# Fitting a nanobody to a DUF1801 protein

The surface covered by this nanobody was mostly helical, mixing hydrophobic side chains with glutamates, glutamines and a histidine, and it ran on into a neighboring loop and strand. It belonged to the target, a DUF1801 domain-containing protein from a Saprospiraceae bacterium. All structures and binding outcomes here were computed, not measured.

Target sequence: MAMKSVPATIEDYLNPLPDLVRMRMQQVAHTILEVCPEAQPTIQYGMPTFIWKGKVLIHYAAYKKHLGIYPVPTSGTDLVDLFKGYKTSGKGTIQFPLAENLPVELLREIIRYRMDLIQSKSNS

Starting binder sequence: QVQLQESGGGLVQPGGSLRLSCAASGTLSNILLLGWYRQAPGKERELVASIDSDNITYYAESVEGRFTISRDNVKNTLYLQMNSLKPEDTAMYYCRDLFSASWGQGTQVTVSS

Predicted complex (target, then binder):
């Protein structure tokens, strides 16, 4: 799957994707906005990004056989135990295979974790 | 950016029905992910339903089976059909392009006996 080198909008990123991949990317967006209604969509690092309270909540991107989601924790939280069965990079990326249904509950937990982290920094 | 305008709110008794409309200033079929949110007094906004460009729909658990999101690309309008309304559905309702940063003024739905 060829991606534009610098898409200007999430729509520009999503429109050329195969139907199944685009549907999954839209399902991720729905889940983010379900958990964090005030998150703001943008493009960073050439990929769809949601900003909340001025901080990156989630970046996500389509690859040949998976979606990549980041940032996610690598240690120090029980959330990492839920990553069992998914590929992770050790640098804060998790992969959701396109051959499987999107793990919606895990994605919700990742978003809640990110929100808690952002909120604690805003209060300080 | 396509401008969206909500209408169709009002006062209704429990068990009643309302249909909300969301008129688009541009071409609705160009919007990849559309949704309805609500905000009750003193609460955070809640995404209650969304529909994508392939007409795949998603619903919050609290409204599934009672609310139906749909769009009419000819009339350039998004709808929310709300049936079996309950007092807890009382809220300001907003339609939104989920990939847009902006919010409209909303339409009030009040479910009261």
């Amino acid at each position: 799957m060829a991606m534009k080198s610098v898409p200007a909008t999430i729509e520009d990123y999503l429109n050329p994707l195969p139907d199944l991949v685009r549907m999954r990317m839209q399902q991720v967006a729905h889940t983010i906005l379900e958990v964090c209604p005030e998150a703001q969509p943008t493009i960073q690092y050439g990929m769809p990004t949601f900003i909340w309270k001025g901080k990156v909540l989630i970046h996500y991107a389509a690859y040949k056989k998976h979606l990549g989601i980041y940032p996610v924790p690598t240690s120090g939280t029980d959330l990492v135990d839920l990553f069992k069965g998914y590929k992770t990079s050790g640098k804060g990326t998790i992969q959701f295979p396109l051959a499987e249904n999107l793990p919606v509950e895990l994605l919700r937990e990742i978003i809640r974790y990110r929100m808690d982290l952002i909120q604690s920094k805003s209060n300080s | 950016q396509v401008q969206l305008q909500e209408s169709g709110g009002g006062l209704v008794q429990p068990g009643g029905s309302l249909r909300l409309s969301c008129a688009a200033s541009g071409t609705l079929s160009n919007i990849l992910l559309l949704g309805w949110y609500r905000q009750a007094p003193g609460k955070e906004r809640e995404l209650v339903a969304s529909i994508d460009s392939d007409n795949i729909t998603y619903y919050a658990e609290s409204v599934e089976g009672r609310f139906t999101i749909s769009r009419d690309n000819v009339k350039n309008t998004l709808y929310l059909q709300m049936n079996s309304l309950k007092p807890e559905d009382t809220a300001m309702y907003y339609c939104r392009d989920l990939f847009s940063a902006s919010w409209g003024q909303g339409t009030q739905v009040t479910v009261s006996s």

Residues are numbered sequentially along each chain, without an antibody numbering scheme. Initially, the binder's CDR1 and CDR3 loops met around target Glu11 and Leu14, CDR2 faced target Gln26 and His30, and the framework reached target Pro37 and Glu38. Each variant was built on and compared with the baseline, the best design up to that point.

## CDR3 and CDR2 against the helical face

D97Y+S100I had lower predicted affinity than the baseline, here the starting design. Binder Asp97 had sat near the like-charged target Glu11. Tyrosine removed that charge but found no stable partner, while binder position 100 still only grazed target Pro41. Binder Leu32 also lost its backbone hydrogen bond to target Gln26, which may have outweighed any relief from repulsion.

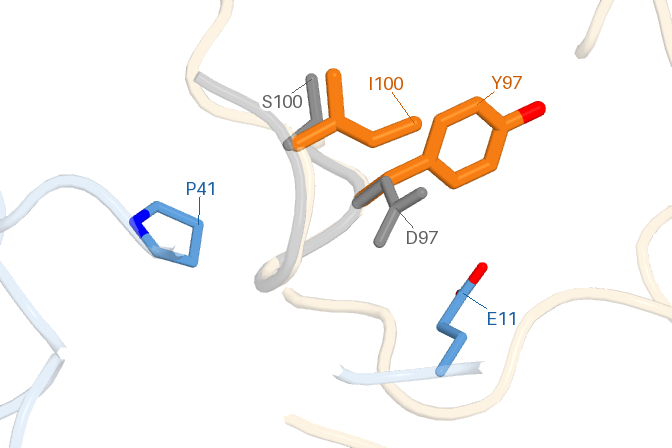
D97Y+S100I near target Glu11 and Pro41, with old side chains gray, new ones orange and target residues blue. The close-ups each come from a single predicted structure, whose polar contacts are dashed; the text follows the consensus of the predictions, so the two can differ.

S50Y+A101S seemed to hurt predicted binding badly. Binder Ser50 had hydrogen-bonded to target His30, and binder Ala101 had brushed target Gln40 and Pro41. The variant could not be placed reliably on the target, so crowding by the much larger tyrosine remained only a guess.

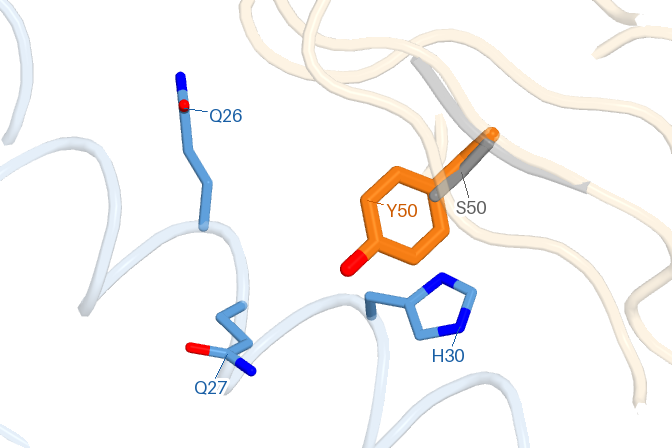
S50Y overlaid on the baseline pose, beside target Gln26, Gln27 and His30.

D97H+F99Y seemed to enhance modelled affinity and became the baseline. Binder His97 packed against target Glu11 and hydrogen-bonded to it, replacing a like-charge pairing. Binder Tyr99 kept the phenylalanine's contacts with target Ile10, Glu11, Leu14, Ala29 and Phe50 and added a hydrogen bond to target Gln26. Binder Leu32 also gained a backbone bond to target Glu11. Both new side chains could donate hydrogen bonds, and either may have driven the gain.

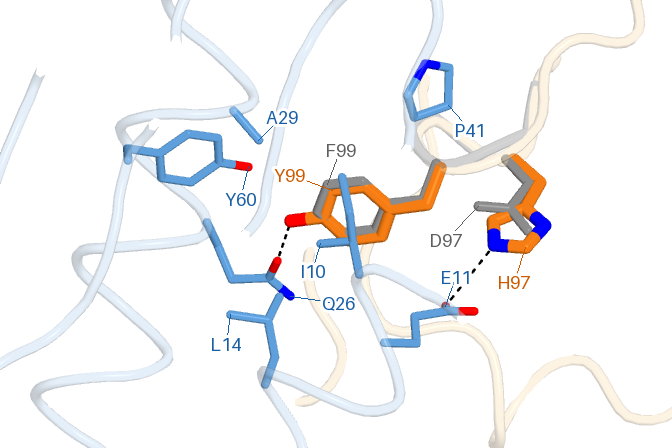
D97H+F99Y among target residues including Ile10, Glu11, Leu14 and Gln26.

## Around target His30 and the Pro37 loop

As for Y58V+R96I, it was predicted to bind far worse. Binder Tyr58 in CDR2 had rested on target Gln27 and His30, while binder Arg96 in CDR3 now only skimmed target Leu33, Pro37 and Ala39. No dependable pose emerged. Valine's shorter reach or the loss of arginine's charge could have been responsible.

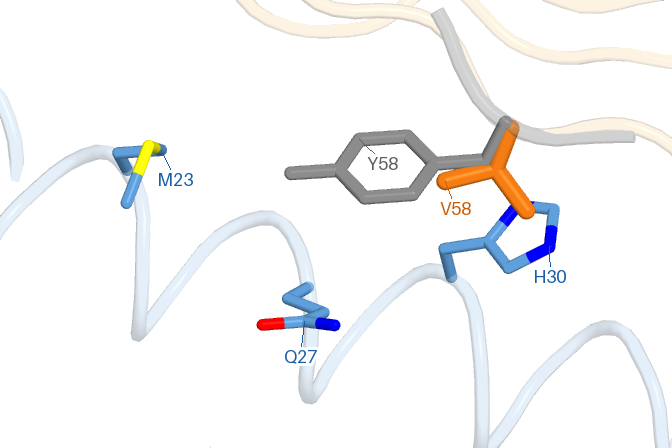
Y58V overlaid on the baseline pose, beside target Met23, Gln27 and His30.

In the model, I31V+R96N engaged the target far less strongly than the baseline did. Binder Ile31 in CDR1 had only grazed target Glu11, and binder Arg96 was similarly peripheral, yet the variant had no convincing placement. Such light contacts did not explain the loss.

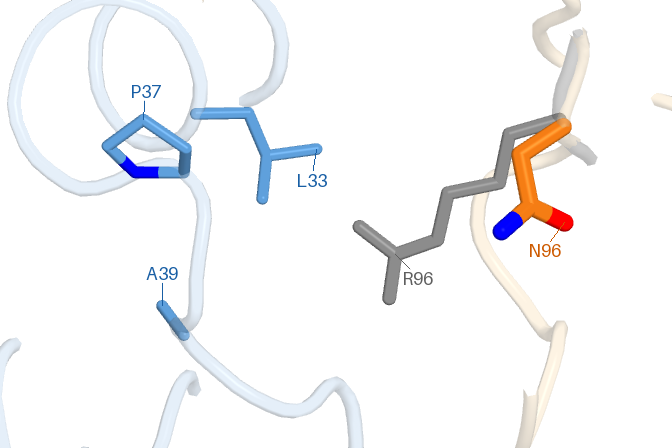
R96N overlaid on the baseline pose, near target Leu33, Pro37 and Ala39.

L33I+Y58S made the nanobody's predicted binding much worse. Binder Leu33 in CDR1 had leaned on target Gln26, and the variant's pose was uncertain. Isoleucine branches closer to the backbone than leucine, and serine cannot cover target Gln27 and His30 as binder Tyr58 had, so either edit might have spoiled the fit.

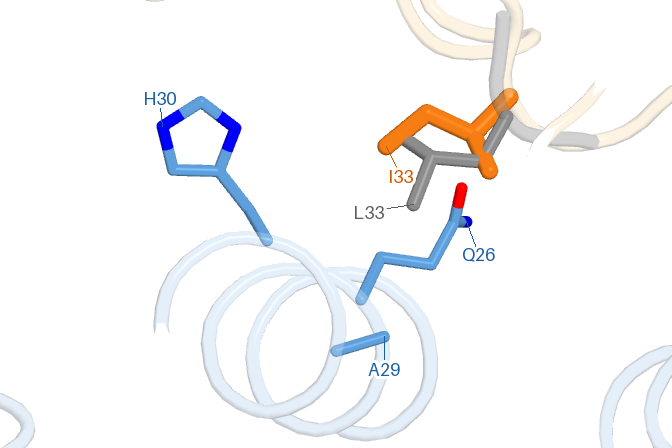
L33I beside target Gln26, Ala29 and His30.

S50D+Y99L roughly retained the baseline's predicted affinity and was not carried forward. Binder Leu99 touched only target Ile10 and Glu11, giving up the ring's wider packing and its bond to target Gln26. Binder Leu32 and Leu33 lost contacts with that glutamine too. Other changes may have compensated: binder Asp50 both bonded to and packed against target His30, and binder Tyr37 and Arg96 gained hydrogen bonds to the target backbone.

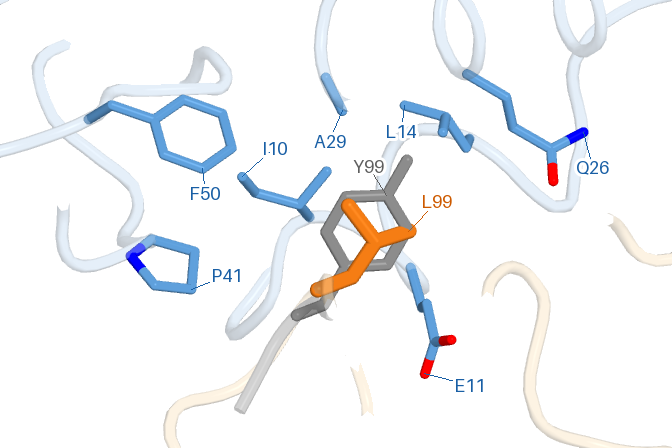
Y99L among target residues including Ile10, Glu11, Leu14 and Phe50.

L33M+S50P appeared to harm computed binding severely. Both new side chains packed against target His30, but proline could not supply serine's hydrogen bond. Binder Leu47 in the framework lost its packing with target His30 and Leu33, as did binder Asp52 with target Gln26. The new contacts apparently came at their neighbors' expense.

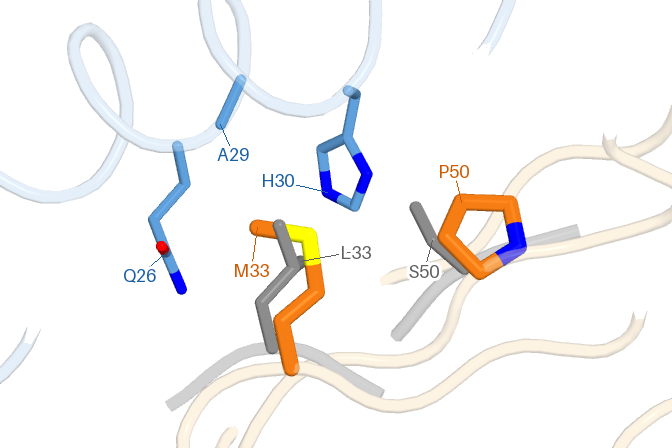
L33M+S50P beside target Gln26, Ala29 and His30.

## The patch between target Glu11 and Gln26

I31R+D52H seemed to diminish predicted affinity sharply. Binder Arg31 formed hydrogen bonds with target Asn15 and Gln26 but brought its positive charge close to target Arg22. Binder His52 packed against target Gln26 as the aspartate had. Meanwhile, binder Leu32 lost both backbone bonds and its contact with target Leu14, suggesting costs from both repulsion and a disturbed CDR1.

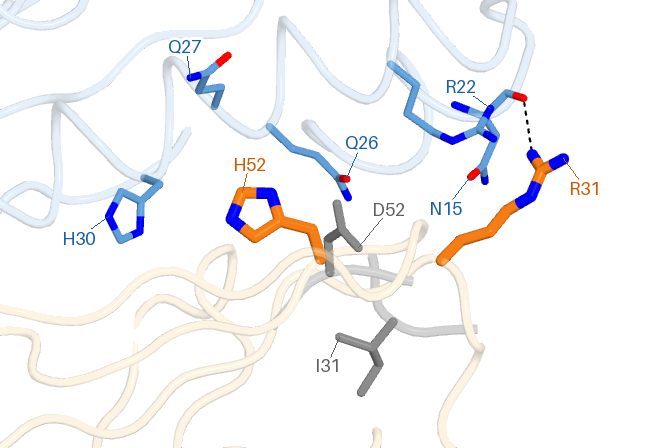
I31R+D52H near target Asn15, Arg22 and Gln26, with the old binder overlaid on the new pose.

With N30L+I31Y, predicted binding was about the same, and the baseline stayed. Both CDR1 positions merely brushed target Glu11 before and after, so the added hydrophobic surface probably had little to rest against. Binder Leu33 lost its packing with target Gln26 at no evident net cost.

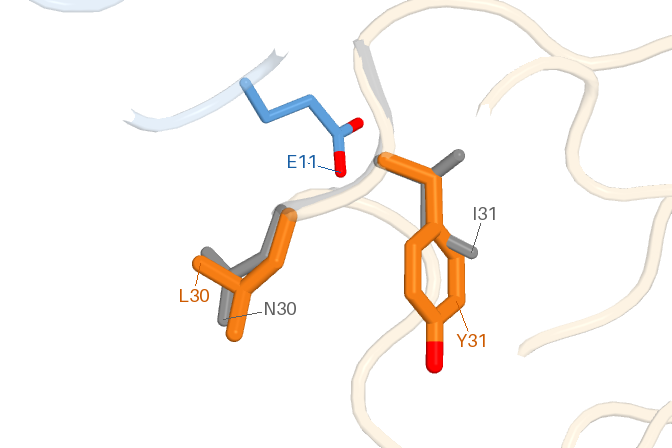
N30L+I31Y near target Glu11.

The L32Y+S50N variant was computed to engage the target far less strongly than the baseline. Binder Leu32 had fitted against target Glu11 and Leu14, and binder Ser50 had bonded to target His30. Both replacements were larger and may not have fitted, though no trustworthy pose was available to check.

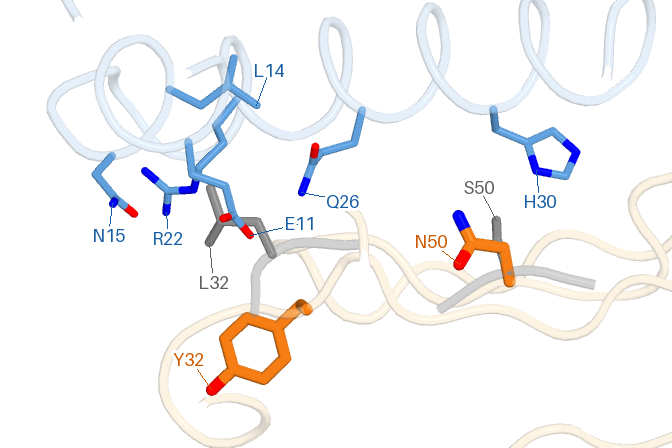
L32Y+S50N overlaid on the baseline pose, near target Glu11, Leu14, Gln26 and His30.

I31N+L32H made the nanobody bind worse in the model. Binder Asn31 hydrogen-bonded to target Asn15, and binder His32 to target Glu11. However, the leucine's packing and backbone bonds disappeared, and binder His97 lost its own bond to that glutamate. The new polar contacts seemed a poor exchange for the existing network.

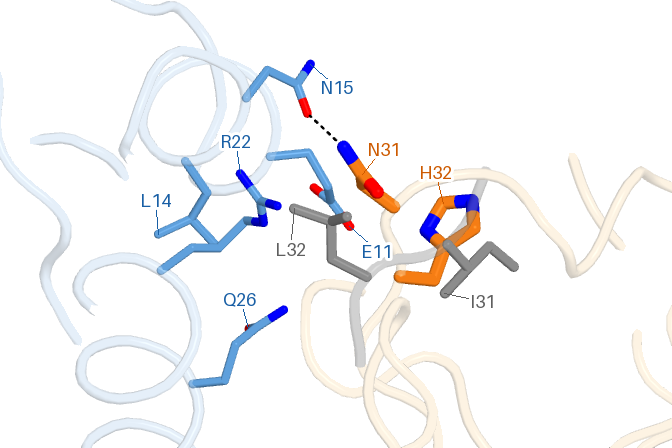
I31N+L32H near target Glu11, Leu14, Asn15 and Gln26.

For R96E+Y99W, predicted affinity fell far below the baseline. No reliable pose was found. Tryptophan may have been too bulky for the site binder Tyr99 filled, or the charge reversal may have been unwelcome near the target loop carrying Glu38. Every replacement of binder Arg96 had accompanied a large loss, though always alongside another edit.

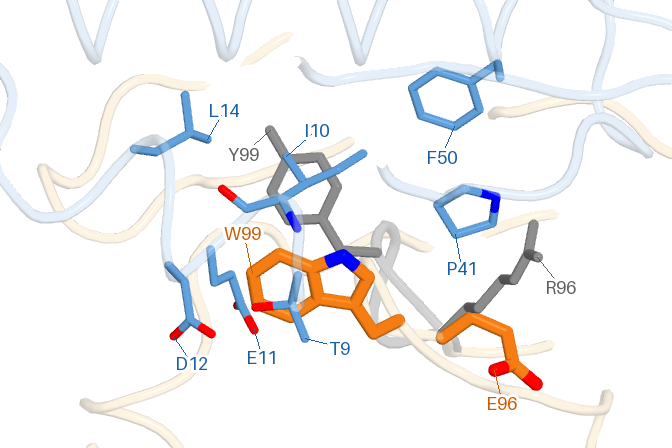
R96E+Y99W overlaid on the baseline pose, near target Ile10, Glu11, Leu14 and Pro41.

L32A+S53N seemed to hurt predicted binding. Binder Ala32 kept both backbone hydrogen bonds but no longer reached target Leu14. In CDR2, binder position 53 traded a faint contact with target Arg22 for one with target Gln26. This suggested that the leucine's hydrophobic reach mattered in addition to its backbone.

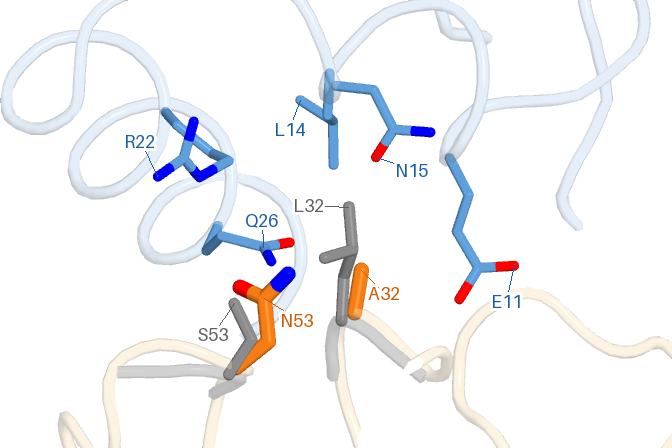
L32A+S53N near target Glu11, Leu14, Arg22 and Gln26.

L33Y+D52S appeared to reduce modelled affinity greatly. Binder Tyr33 still lay against target Gln26, but binder Ser52 scarcely reached it, and the unedited binder Tyr99 lost both its packing and its hydrogen bond there. A bulkier neighbor or a shortened support may have unsettled the arrangement around this glutamine.

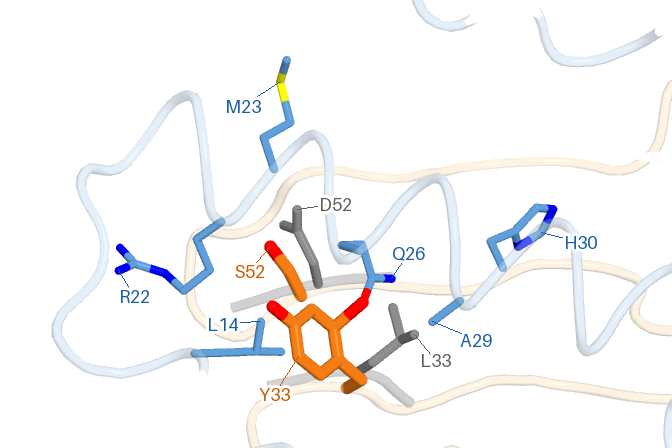
L33Y+D52S near target Arg22, Gln26, Ala29 and His30.

## The outer edges of CDR2 and CDR3

The S53N+A101T variant was predicted to bind better and became the baseline. With binder Leu32 in place this time, binder Asn53 hydrogen-bonded to target Gln26, a natural pairing of two amides. Binder Thr101 packed against target Gln40 and Pro41, which the smaller alanine had hardly reached. Two marginal contacts had become firmer, and their contributions could not be separated.

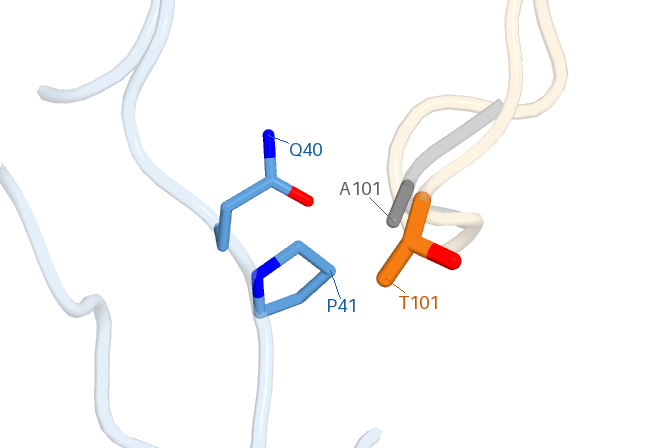
A101T beside target Gln40 and Pro41.

Y58R+S100K engaged the target more strongly than that baseline in the model, and both edits were kept. Binder Arg58 packed against target Gln27 and His30 as tyrosine had, while binder Lys100, like the serine, only skimmed target Pro41. These contacts did not explain the gain, although added positive charge might have suited a surface bearing several glutamates.

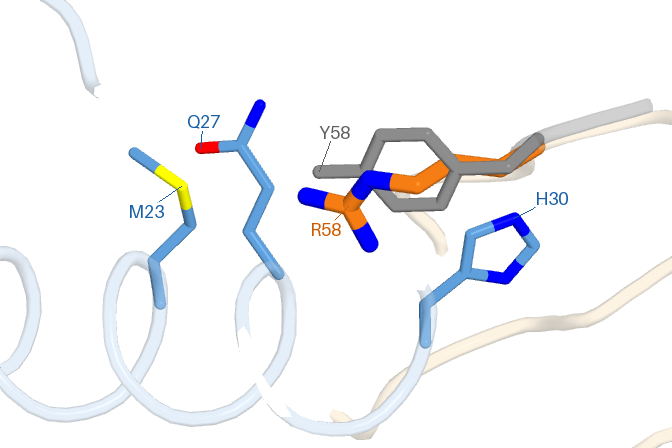
Y58R beside target Met23, Gln27 and His30.

## The interface as a whole

The best design carried S53N+Y58R+D97H+F99Y+S100K+A101T and was predicted to bind far better than the start, with a confidently modelled interface.

Final binder sequence: QVQLQESGGGLVQPGGSLRLSCAASGTLSNILLLGWYRQAPGKERELVASIDNDNITRYAESVEGRFTISRDNVKNTLYLQMNSLKPEDTAMYYCRHLYKTSWGQGTQVTVSS

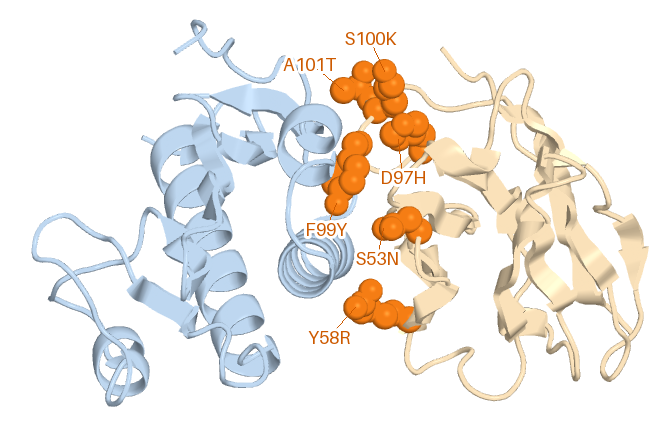
The final complex, with the target pale blue, the binder pale orange and side chains that differ from the start as orange spheres.

The predictions favored hydrophobic packing around target Leu14, flanked by hydrogen bonds to target Glu11 and Gln26. On the binder, that meant leucine at 32, a hydrogen-bonding histidine at 97 and tyrosine at 99, although leucine at 99 was tolerated alongside S50D. Target His30 was best served by a small polar binder residue at 50, serine or aspartate, and a long side chain at 58, tyrosine or arginine. Binder Leu47 and Leu98 covered target Leu33. At the binder's edges, Asn53, Lys100 and Thr101 each arrived in a favorable pair.

The predictions disfavored variants that replaced binder Leu32, Leu33, Asp52 or Arg96, shortened position 58, put tyrosine, proline or asparagine at 50, or placed a positive charge beside target Arg22. Because edits came in pairs, each of these warnings remained an inference. Overall, the favored designs preserved the central packing and added complementary contacts around it.